Recognition of Dictyostelium glutamine synthetase 1 by a nanobody

On type-1 glutamine synthetase 1 (glnA1) of Dictyostelium discoideum, the nanobody covers a helical stretch and an adjacent strand, a surface on which acidic and polar side chains mingle with hydrophobic ones. All structures and binding effects described here are predicted by computation, and none has been measured.

Target sequence: PRNSLQRAIDRLKNKFGISLKGSFEEEFYLIKKGDNNNSSVASLLNSIEKLDHGTFANYHSLDCYGDILEKITNALEEQGLPIEQLLSESGSGQFEITIDYTDIMEACDRHIIVRQTINSIASYNGYIATFIPKPFDGLVGSGCHAHLSLWDTNDSNLTPDANGECGLSLVNQFFIGGLLKHSKSLTALFNTTPNSYKRLKPFYWSGCNVSWGLDNKESFIRIPSSPFSATDGCSNFEIKTIDHTSNPYLAMAGIIHAGFDGIENSIAPPPPTSLFDQSVLNNQLIPSNFEDAIQSLKENHYLCENIGNDISNAFIHVKLAENKILKELSDDDQILKLLELF

Starting nanobody: QLQLVESGGGLVQAGGSLRLSCTASGFTYMMGWFRQGPGKEREFVASISWSGKSTYYADSVKGRFTISRDNAKNTLYLQMNSLKSEDTAVYYCAASIVYTGSHLWSEGKYDYWGKGTRVTVSS

Numbering is sequential along each chain and follows no antibody scheme. The starting nanobody, which has no reliably modelled position on the target, serves as the first running best.

The first mutant makes five replacements in the binder's third binding loop, CDR3: Y99K, T100Y, G101Y, K109R and Y112V. Predicted binding is unchanged and remains poor. Redistributing the loop's aromatic rings and adding a positive charge yields no dependable binding mode, so the starting design stays.

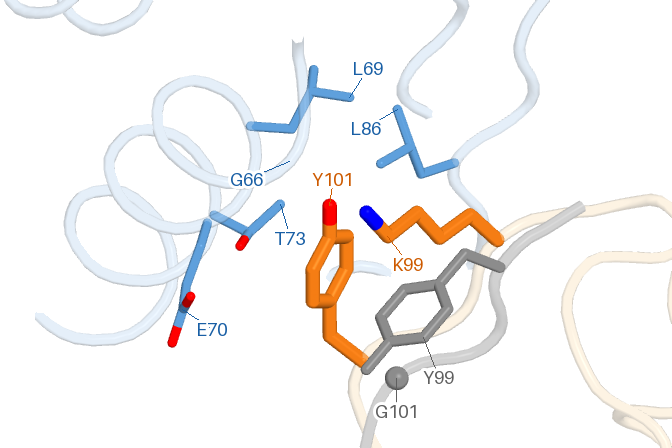
Y99K and G101Y near target Leu69, Glu70, Thr73 and Leu86, with the old binder laid onto the new pose; close-ups show old side chains in gray, new ones in orange and target residues in blue. Dashes in these pictures mark polar contacts in a single prediction; the text counts only contacts that most of the models share.

Combining M30T in CDR1 with W50R and K53G in CDR2 has a neutral predicted effect. CDR2 trades an indole for a cationic group and loses a lysine, but the placement remains too uncertain to assign contacts. The mutant is set aside.

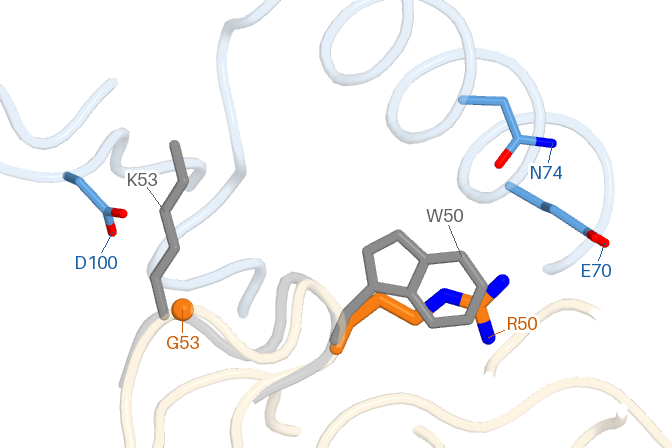
W50R and K53G near target Glu70, Asn74 and Asp100, with the old binder laid onto the new pose.

M30T alone brings neither a predicted gain nor a loss. A short, polar threonine locates the binder no better than the flexible methionine does, and the starting design remains the running best.

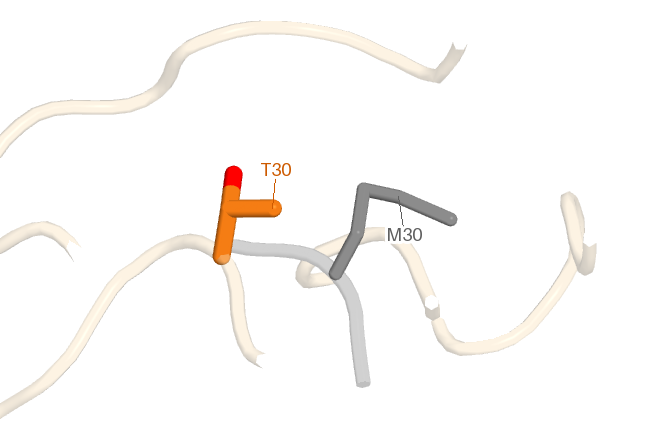
M30T, with no target residue near enough to be drawn.

With F27R, S51Y, Y99F and T100L, predicted binding is again unchanged. CDR1 gains a charge, CDR2 gains a ring and CDR3 becomes more hydrophobic, yet no credible interface emerges. None of these replacements is kept.

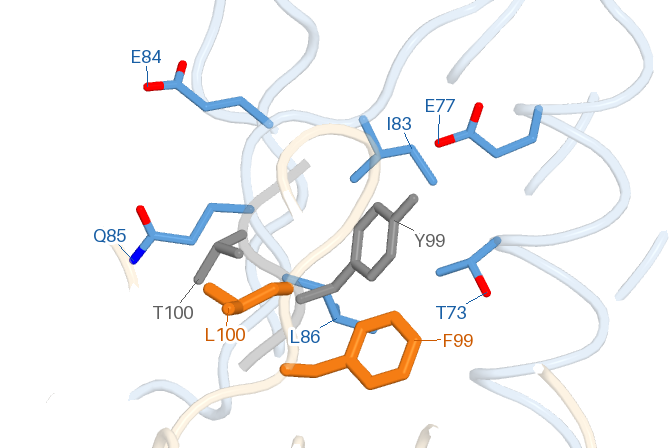
Y99F and T100L beside target Thr73, Glu77 and Ile83 to Leu86.

The next mutant joins M30T, W50R and K53G to T100Y and K109A, and its predicted binding is as poor as before. It still has no trustworthy contacts to interpret. It nevertheless becomes the running best, and all five replacements are carried forward.

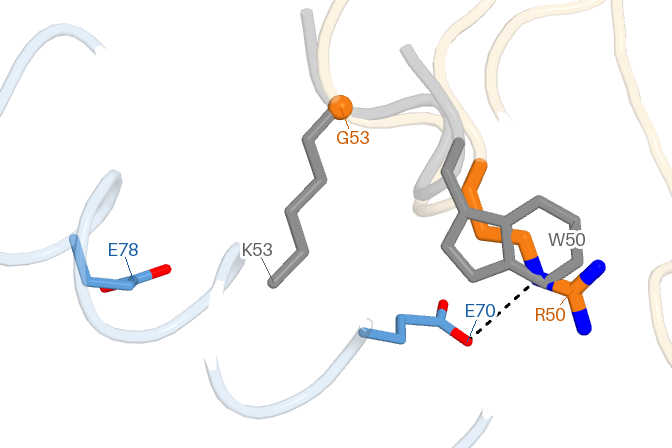
W50R and K53G with target Glu70 and Glu78.

On this background, T28R, V98F and Y100T leave predicted binding unchanged. Adding a charge to CDR1 and shifting aromatic bulk within CDR3 does not settle the binder on the target, and the running best stands.

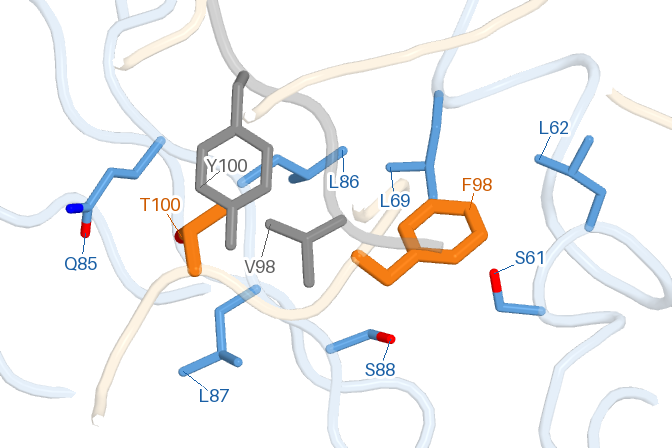
V98F and Y100T near target Leu62, Leu69 and Gln85 to Ser88.

Y29W together with A109D produces a large predicted gain. The binder now takes up a defined position, with its Trp29 lying against target Leu62, Leu69 and Glu70. An indole offers a broader nonpolar face than a phenol and plausibly covers the leucines more fully. Binder Asp109 makes no persistent contact, so the structure points to the tryptophan, although neither replacement is tested alone and an effect on the shape of CDR3 is possible. This mutant becomes the running best.

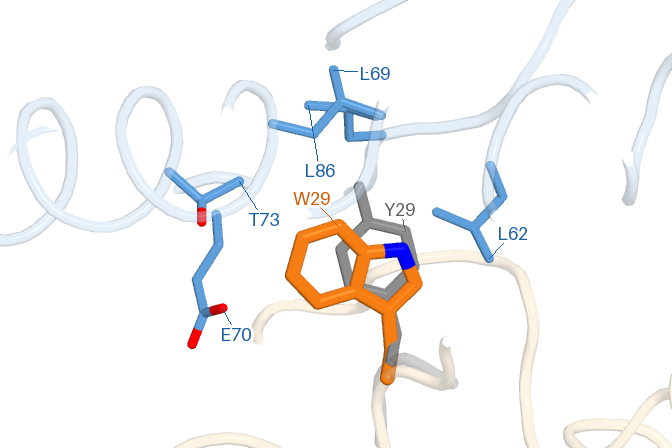
Y29W among target Leu62, Leu69, Glu70, Thr73 and Leu86.

For W29S, Y99S and S102R, the predicted effect is probably negative. The binder sits differently, and its Ser29 only grazes target Gln85 and Leu86, away from the helical site of the tryptophan. In the running best, binder Tyr99 rests on target Thr73, Ile83 and Leu86, hydrogen-bonds to Glu77 and pairs its backbone with that of Leu86. Ser99 offers only backbone pairing, with target Leu86 and Ser88. Binder Arg102, unlike the serine it replaces, reaches the target, forming salt bridges with Glu25 and Glu96 and touching Leu87. This apparently fails to make up for the missing rings, and the mutant is dropped.

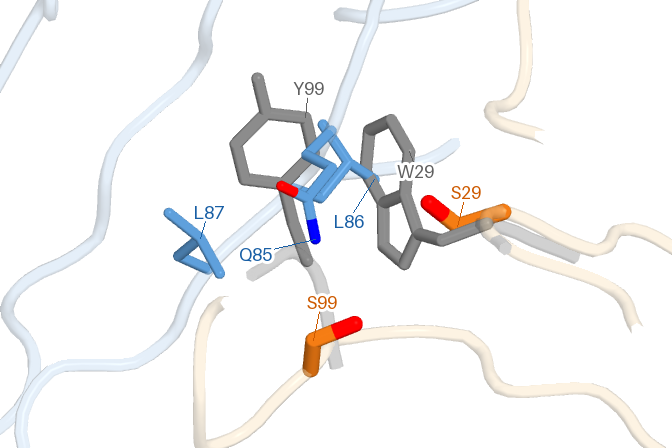
Y99S and W29S near target Gln85, Leu86 and Leu87, with the old binder laid onto the new pose.

The pair I97L and S102R is predicted to be advantageous. The contacts do not explain why. Binder Ile97 touches target Asn58, Tyr59 and Leu62, whereas Leu97 touches only Tyr59, and neither serine nor arginine at binder position 102 has a lasting partner here. Both replacements pass into the new running best.

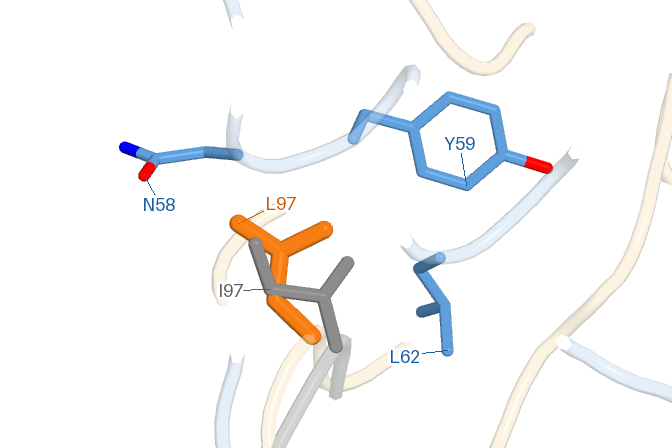
I97L beside target Asn58, Tyr59 and Leu62.

L97I with G101S is predicted to be tolerated, with little net change. Binder Ile97 adds target Leu62 to its contact with Tyr59. Binder Gly101 makes backbone hydrogen bonds with target Ile83 and Glu84; Ser101 loses the Glu84 bond but hydrogen-bonds to Glu77 and the Ile83 backbone and leans on Pro82 and Ile83. Other contacts adjust, with binder Tyr99 exchanging its packing against target Leu86 for Glu77. The gains and losses may simply cancel, and the running best is retained.

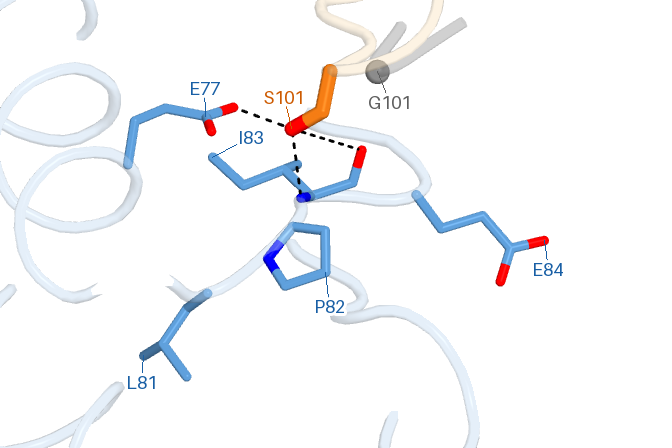
G101S with target Glu77 and Leu81 to Glu84.

When L97I is paired with V98I, predicted binding is essentially unchanged. Binder Ile97 again reaches target Leu62, while Ile98 rests on target Leu87 just as the valine does. The extra carbon finds no new partner, which may be why it adds little. Neither replacement is adopted.

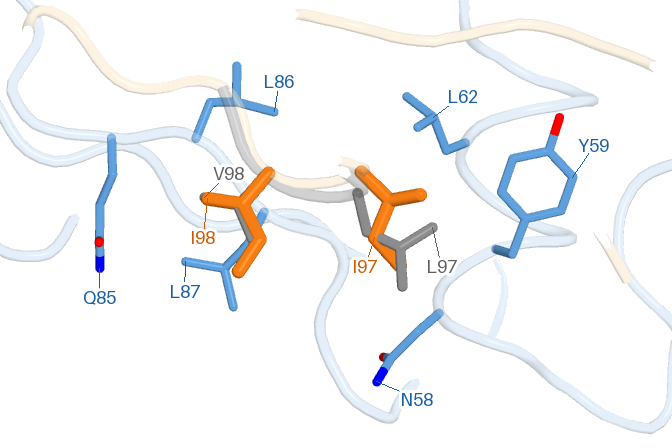
L97I and V98I near target Tyr59, Leu62, Gln85 and Leu87.

F27V and R50Y together are predicted to be severely damaging. Binder Phe27 lies across target Leu62, Gly66 and Glu70, while its backbone hydrogen-bonds to Tyr59 and Asp63. A helical glycine leaves a shallow recess that suits a flat ring; the smaller Val27 touches only target Leu62 and Asp63 and loses those hydrogen bonds. Binder Arg50 forms a salt bridge with target Glu70, which the neutral Tyr50 gives up for contact with Gly66 and a hydrogen bond to the Leu62 backbone. The binder shifts, its Trp29 leaving target Glu70 and meeting Leu86, and its Ser51 bonding to Glu70. The lost ring, the lost charge or both could be responsible, and the mutant is discarded.

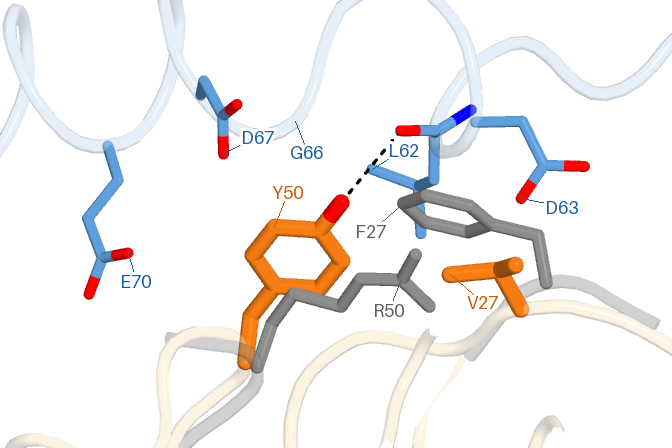
F27V and R50Y near target Leu62, Asp63, Gly66 and Glu70, with the old binder laid onto the new pose.

With F27Y and L97I, predicted binding is reduced. Binder Tyr27 keeps the backbone hydrogen bonds and the packing against target Leu62 and Gly66. It also bonds to the Gly66 backbone, and a hydrogen bond to Glu70 takes the place of packing there. Binder Ile97 regains target Leu62, and the backbone of binder Gly26 bonds to target Tyr59. Because L97I is tolerated in other combinations, suspicion falls on the added hydroxyl, which may cost more to strip of water than its bonds repay. The running best stays.

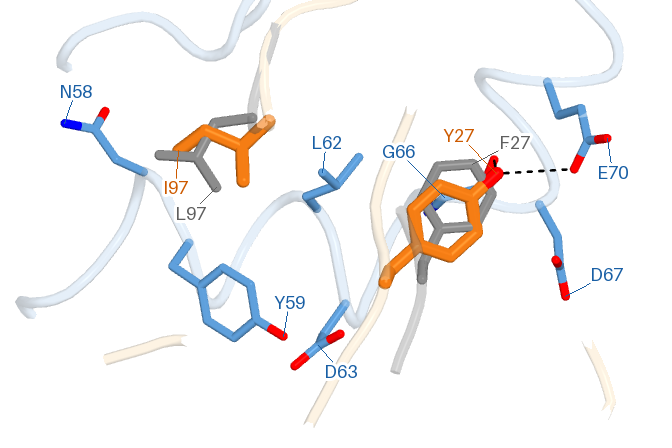
F27Y and L97I beside target Tyr59, Leu62, Asp63, Gly66 and Glu70.

The CDR2 replacements S51Q and S54Y have a roughly neutral predicted effect. Neither original serine holds a steady contact. Binder Gln51 is long enough to hydrogen-bond to target Asn74, while Tyr54 finds no regular partner. Such a bond may be worth little in competition with water, and the pair is not carried forward.

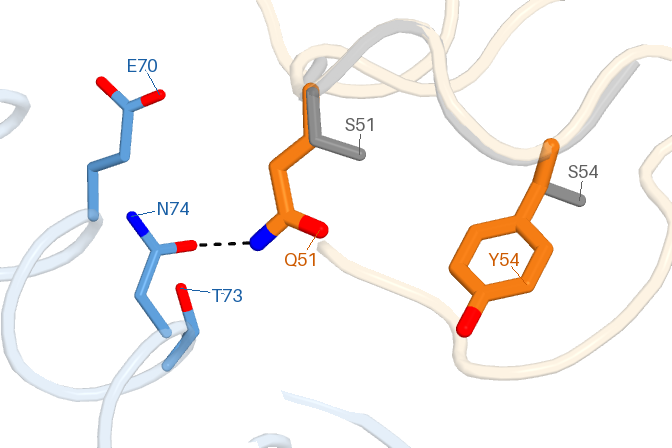
S51Q and S54Y near target Glu70, Thr73 and Asn74.

The best design overall is the mutant that introduces I97L with S102R. It differs from the start by Y29W, M30T, W50R, K53G, I97L, T100Y, S102R and K109D. Its predicted binding is greatly improved, and its interface is modelled with confidence.

Final nanobody: QLQLVESGGGLVQAGGSLRLSCTASGFTWTMGWFRQGPGKEREFVASISRSGGSTYYADSVKGRFTISRDNAKNTLYLQMNSLKSEDTAVYYCAASLVYYGRHLWSEGDYDYWGKGTRVTVSS

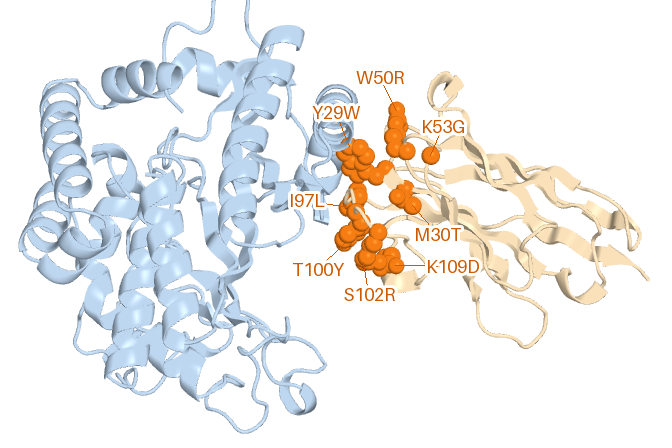
The whole final complex, with the target in pale blue, the binder in pale orange and the side chains that differ from the start as orange spheres.

Against the helical part of this target, the predictions favor broad aromatic side chains with a positive charge alongside: binder Phe27 over target Leu62 and Gly66, binder Trp29 over Leu62 and Leu69, and binder Arg50 opposite Glu70. Binder Leu2, Leu97 and Tyr112 gather around target Tyr59. Along the target strand, the favored arrangement pairs backbones through binder Tyr99 and Gly101, with Tyr99 also supplying a ring for packing and a hydrogen bond to target Glu77, while binder Val98 and Tyr100 cover target Leu87 and Gln85.

In the combinations tried, the predictions tolerate leucine or isoleucine at binder position 97, valine or isoleucine at 98, and glycine or serine at 101. They argue against shrinking or hydroxylating Phe27, removing the charge of Arg50 and, less firmly, cutting Trp29 and Tyr99 down to serine, although each warning rests on a mutant with several replacements. Overall, they favor preserving aromatic packing and the salt bridge over adding further hydrogen bonds.